# Mutating a nanobody against a halobacterial ester cyclase

The surface this nanobody covers on its target, an ester cyclase from Halobacteria, is made mostly of loops beside a stretch of helix. Hydrophobic side chains lie there among aspartates, glutamates and glycines.

Target sequence: MAQATPSKHKQVIERYLEAFNEQDVDALPELVTEDVLVQGLIGADGDVNGIEEYGEWWTETLSGIPDAHIELEDYFESGEKVAARWTFTGTQENDLFDIPATNRSFEITGLAIFRMEDEKIAEKRYQQDDLGMLQQLGIVEEH

Starting nanobody: DVQLVESGGGLVQPGGSLRLSCAASESKVRGSMMAWYRQGPGEQRELVAVILSNDEINYADSVKGRFTISRDNAKNMVYLLMSNLRPEDTAVYYCNRLFRGPWGQGTQVTVSS

Here is the predicted structure of the unmutated complex.
């Protein structure tokens, strides 16, 4: 059975995930809108507004977790909306914001709803297993 | 920009209780990960308790069962109820967002007979 060509939205999402996995912060202007809104990011101070602030978050996060990797698990789109579920893995080899390096690894699930605009990401509403990540890193204890 | 002010510290005897308060100057406490830290004399600052964006809570083993973190989003307040206090709990206590500085002045807790 022939493989269908991915939608334009899916191509953008796949490139976005690839850029993150490759630590390619300079790819963001091709992938997100200048005024992108991102919600739910660990370590962010509330909402992230605009490509400059989002790029800083990428830089800080990928510095702390240089092997950060997102593996897409499920994908759905309808109109300008995309829902994606993924596995996020990494090792905190360096300081992550104000948290000293733990040298421990994590594997968690994340889920995002994106709003696409002109084949770029205009909005990302994200949730992940934050408690699980903190426990696996040893930042907080398992109970 | 969020400003956090700690209060409620003091001198207390072993076995006593105190409630610490953390007032935020803005409404960003809701949906944030908030934490209490402490720094004892000559020690590194350590995480004591955290309340996550979804209100899940976690404690350091040293305080589990004795301390309770809570939040009141309507008042932009975070609390730490400390009971059965021990001399080892003597420290300056700080409230902050998890992963972020800067640090406030903190509030001193001294447990001494």

Residues are numbered sequentially along each chain, not by an antibody scheme. The structures and binding effects here are computed estimates that only experiments could confirm. Each variant is built from, and compared with, the best design so far.

## Tyrosine in place of Asn58, glutamate in place of Gly101

Predicted binding is weaker with this pair. In the binder's CDR2 loop, Asn58 touches target Leu131 and Val140 and hydrogen-bonds to target His143 and the Glu141 backbone. Tyrosine keeps only Val140 and His143 as partners. In CDR3, glutamate loses Gly101's backbone hydrogen bond to target Asp98, although binder Arg100 gains a salt bridge to that residue. Either mutation could be responsible.

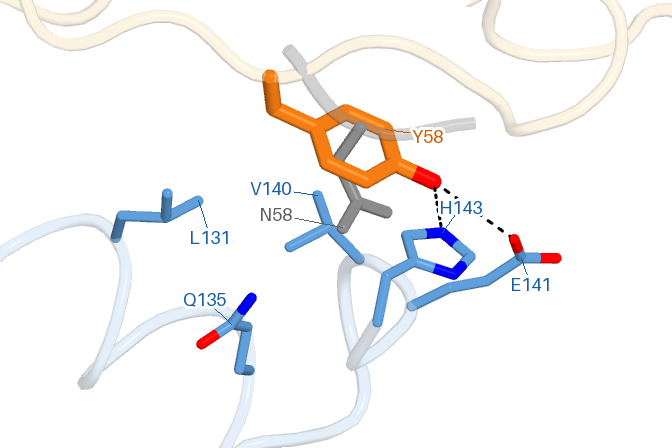
Tyrosine in place of Asn58 near target Val140, Glu141 and His143, with the old side chain gray, the new one orange and target residues blue. These views use one predicted model apiece and draw its polar contacts as dashes; the text goes by what most predictions agree on, which may be fewer bonds.

## Tyrosine in place of Phe99

The added hydroxyl brings a predicted loss. Phe99, in CDR3, nestles among target Ile42, Gly43, Phe97, Ile99 and Leu134, and its backbone hydrogen-bonds to that of target Asp98. Tyrosine retains only the Ile99 contact, suggesting that a polar tip suits this oily patch poorly.

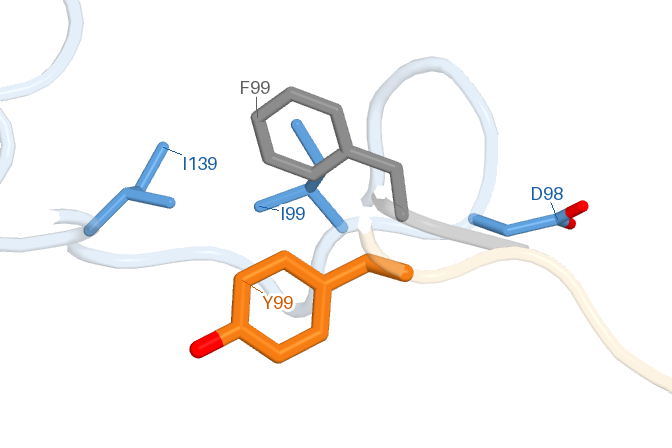
Tyrosine in place of Phe99 near target Asp98, Ile99 and Ile139, with the old binder laid onto the new pose.

## Phenylalanine in place of Leu52, asparagine in place of Phe99

Predicted affinity decreases. Leu52, in CDR2, originally rests against target Asp130 and Leu131 on the helix. The variant adds bulk there while removing the hydrophobic ring from CDR3, but it cannot be placed reliably, so its contacts are unknown.

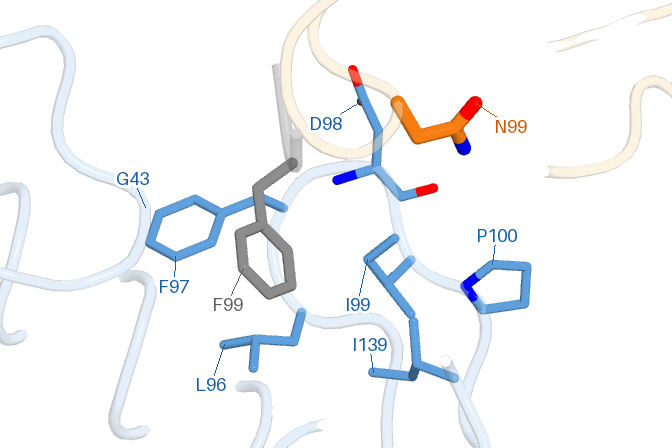
Asparagine in place of Phe99, overlaid on the earlier pose near target Phe97 and Ile99.

## Tyrosine in place of Asn58

Alone, this mutation gives a large predicted loss, and the binding position becomes uncertain. A bulky ring probably cannot reproduce the hydrogen bonding of asparagine's compact amide with the target's tail.

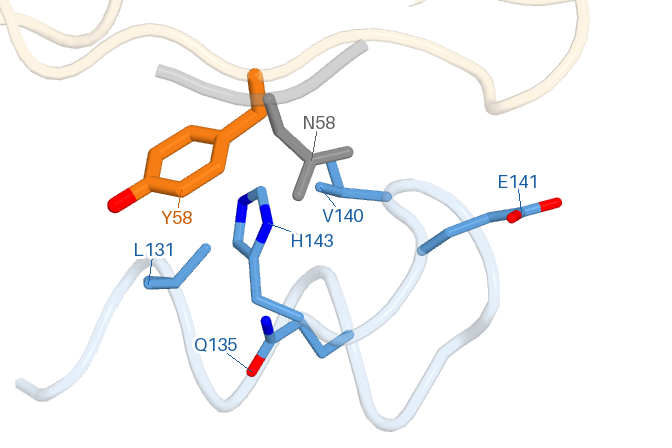
Tyrosine in place of Asn58 beside target Leu131, Glu141 and His143.

## Phenylalanine in place of Tyr59, tyrosine in place of Leu98

Predicted affinity falls sharply. Before the change, CDR2's Tyr59 only grazes target Glu141 and His143, while CDR3's Leu98 leans on target Leu134. Crowding at the helix is possible, but there is no dependable structure to show it.

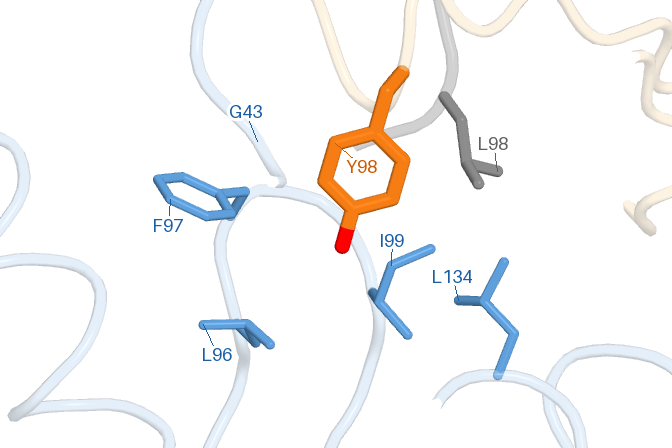
Tyrosine in place of Leu98, overlaid on the earlier pose near target Phe97 and Leu134.

## Lysine in place of Arg100

Predicted binding is essentially unchanged. Arg100 hydrogen-bonds to the target's Gly43 backbone, forms a salt bridge with target Glu60 and lies against target Phe97. Lysine keeps the positive charge and only the hydrogen bond, so the other contacts appear dispensable. The design retains arginine.

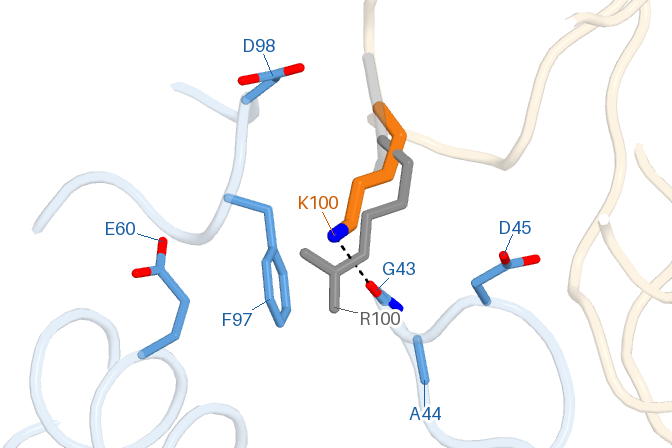
Lysine in place of Arg100 near target Gly43, Glu60 and Phe97.

## Isoleucine in place of Tyr59, glutamine in place of Arg100

Together these make predicted binding much weaker, with no clear placement on the target. Losing a positive charge beside an acidic surface may hurt, though that effect cannot be separated from the CDR2 mutation.

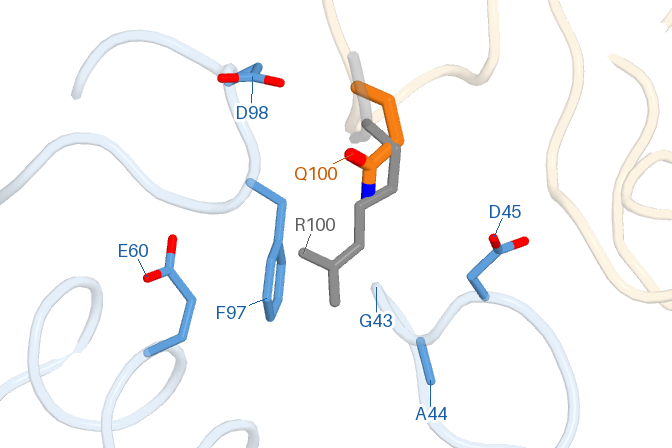
Glutamine in place of Arg100 near target Asp45, Glu60 and Asp98.

## Tyrosine in place of Asn58, isoleucine in place of Leu98

A large predicted loss follows, and the new contacts are unresolved. Tyrosine at binder position 58 is already costly alone, so this variant says little about isoleucine.

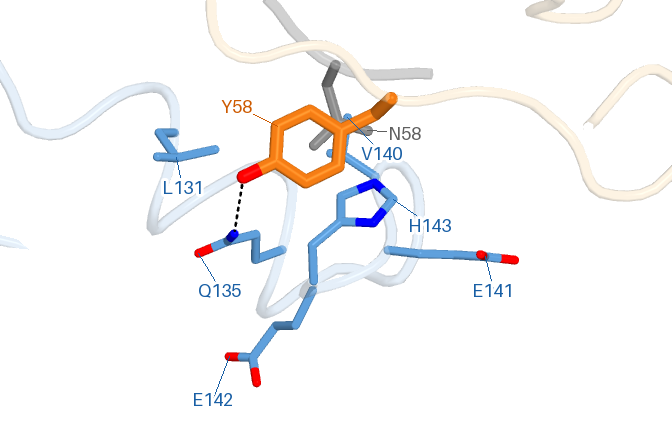
Tyrosine in place of Asn58 beside target Val140, Glu141 and His143.

## Histidine in place of Phe99

Predicted affinity decreases steeply. No trustworthy arrangement emerges, but histidine, like tyrosine, brings polarity to a hydrophobic patch. An aromatic ring alone seems insufficient.

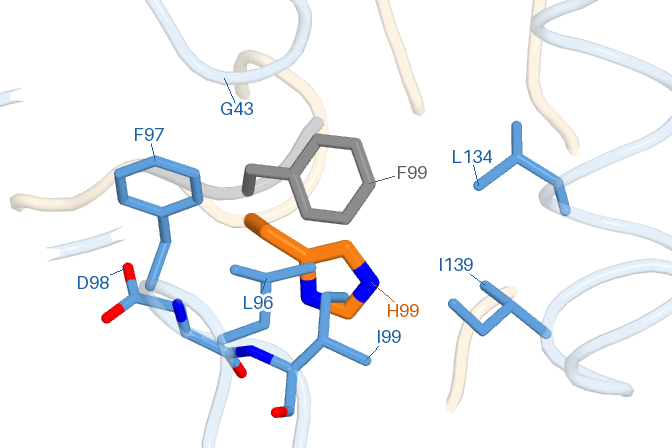
Histidine in place of Phe99, overlaid on the earlier pose near target Phe97, Ile99 and Leu134.

## Arginine in place of Lys28

Predicted affinity holds about steady. Both positive side chains merely brush target Asp45 from CDR1, consistent with a peripheral role. Lysine stays.

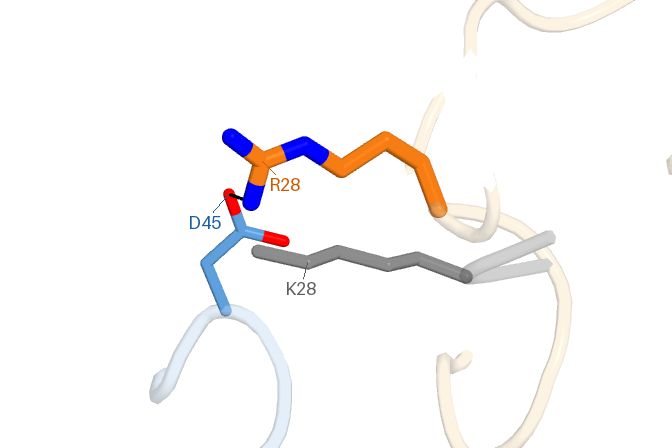
Arginine in place of Lys28 near target Asp45.

## Threonine in place of Ile57, aspartate in place of Asn58

The result is a predicted loss. Ile57, in CDR2, has no stable target contact to lose, while aspartate would put a negative charge near target Glu141. Repulsion is plausible, but the variant's position is uncertain and neither mutation is isolated.

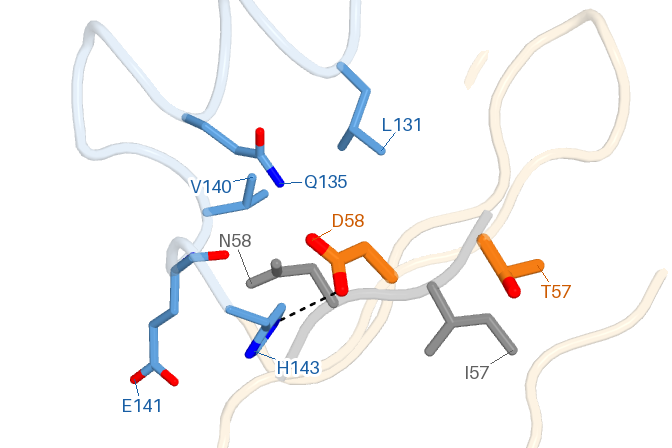
Threonine in place of Ile57 and aspartate in place of Asn58, near target Glu141 and His143.

## Valine in place of Leu98

Predicted binding is far weaker. Valine is shorter and branches closer to the backbone, so it may fail to reach target Leu134 or may distort CDR3. The modelled complex is too uncertain to tell.

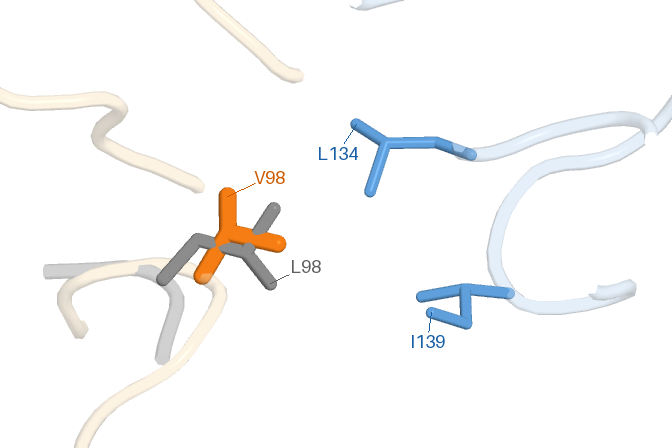
Valine in place of Leu98 near target Leu134 and Ile139.

## Asparagine in place of Met33

Predicted affinity falls. From CDR1, Met33 reaches target Ile42 and Asp130, whereas asparagine only skims target Gly40, Leu41 and Ile42. It appears to surrender packing without gaining a hydrogen bond.

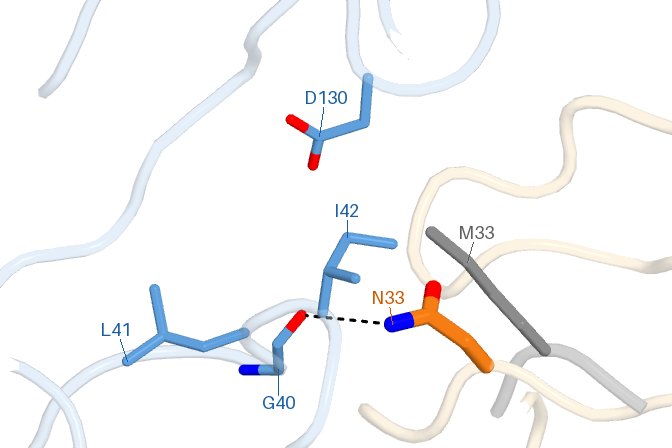
Asparagine in place of Met33 near target Gly40, Leu41, Ile42 and Asp130.

## Aspartate in place of Met33

Predicted affinity rises, making this the best design so far. Aspartate also gives up methionine's packing, but it hydrogen-bonds to the backbone of target Gly43. A carboxylate accepts hydrogen bonds more strongly than an amide, which may explain the contrast with asparagine.

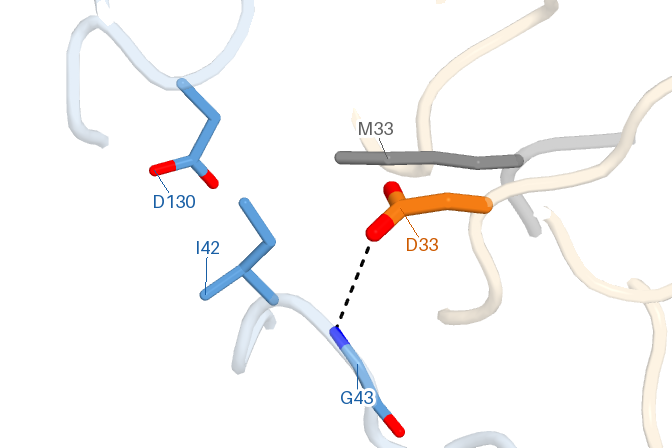
Aspartate in place of Met33 near target Ile42, Gly43 and Asp130.

## Histidine in place of Asp33

This mutation causes a large predicted loss, so Asp33 stays. The larger, mostly neutral ring may fit poorly beside target Gly43, although no reliable geometry is available to check.

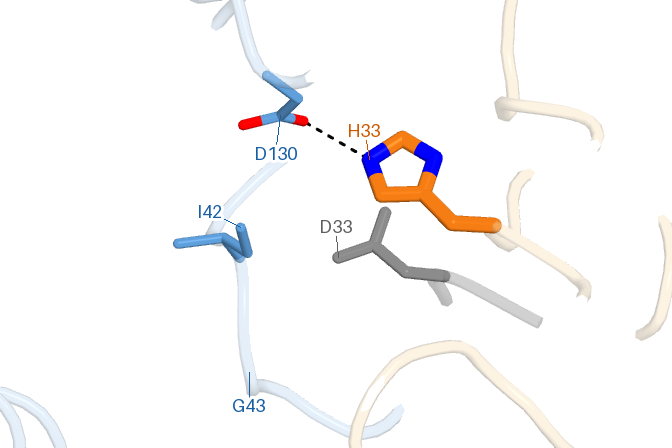
Histidine in place of Asp33 near target Ile42, Gly43 and Asp130.

## Leucine in place of Phe99

Predicted binding stays about level, and phenylalanine is kept. Leucine touches target Ile99 and Ile139 but drops the ring's other contacts and the backbone bond to target Asp98. Binder Asp33 loses its hydrogen bond, while the backbone of binder Lys28 gains one to target Asp45. These changes may offset each other, and a ring seems optional here.

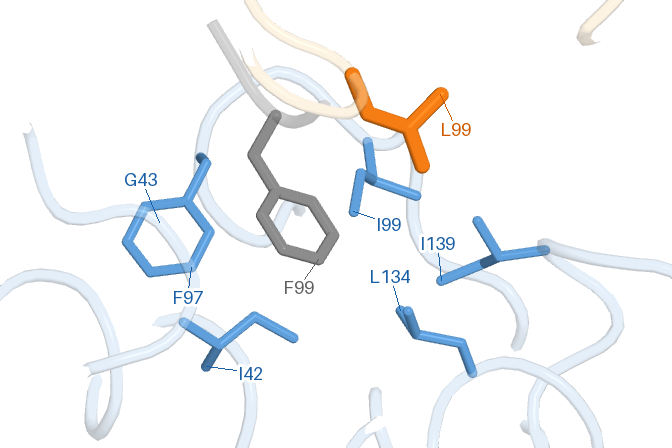
Leucine in place of Phe99 among target Phe97, Ile99 and Ile139.

## Aspartate in place of Glu56, methionine in place of Phe99

The pair yields a predicted gain, and both mutations are carried forward. In CDR2, the shorter aspartate still touches target Leu131 but avoids glutamate's close approach to the like-charged target Asp129. Flexible methionine fits against target Ile42, Phe97, Ile99 and Ile139 and preserves the backbone bond to target Asp98. Again, binder Lys28 gains its hydrogen bond as Asp33 loses its own, and binder Lys64 parts from target His143. Reduced repulsion, hydrophobic fit or both could explain the gain.

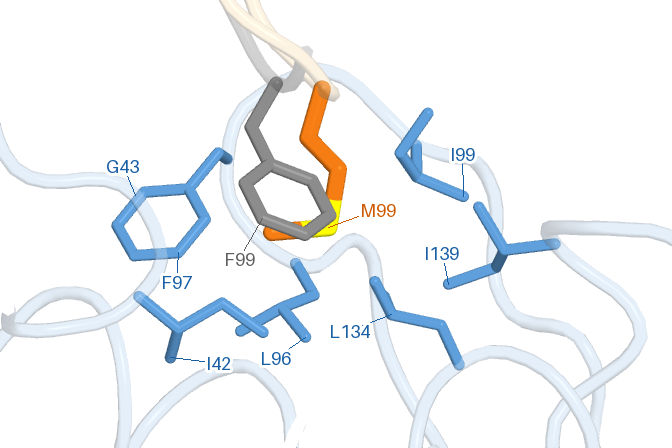
Methionine in place of Phe99 among target Ile42, Phe97, Ile99 and Ile139.

## What this target wants from a binder

The best design overall carries Asp33, Asp56 and Met99. Its predicted binding is much stronger than the starting nanobody's, and its interface is modelled with moderate confidence.

Final nanobody: DVQLVESGGGLVQPGGSLRLSCAASESKVRGSDMAWYRQGPGEQRELVAVILSNDDINYADSVKGRFTISRDNAKNMVYLLMSNLRPEDTAVYYCNRLMRGPWGQGTQVTVSS

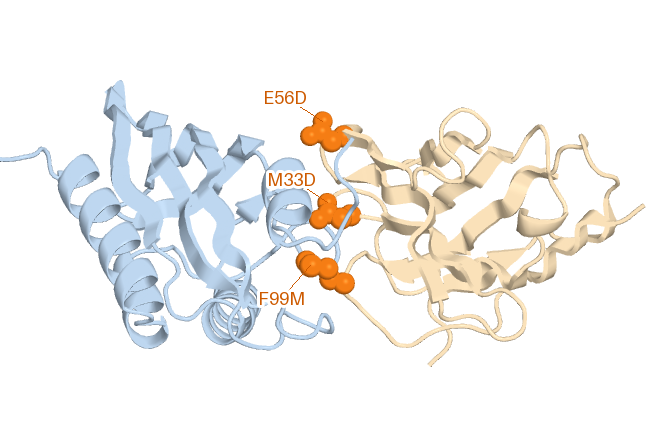
The final complex, with the target pale blue, the binder pale orange and the mutated side chains as orange spheres.

The predictions favor a hydrophobic center. Binder position 99 needs a nonpolar side chain, such as methionine, phenylalanine or leucine, for the patch around target Ile99. Binder Leu52 and Leu98 cover the helix at target Leu131 and Leu134.

Around that center, they favor a binder with asparagine at 58 to hydrogen-bond to the target's tail, and arginine or lysine at 100 to reach target Gly43. Aspartate is preferred at 33, though the final contacts do not explain why. Aspartate at 56 is supported only alongside Met99.

The mutations to avoid, by these predictions, are polar side chains at 99, tyrosine at 58, valine at 98, and asparagine or histidine at 33.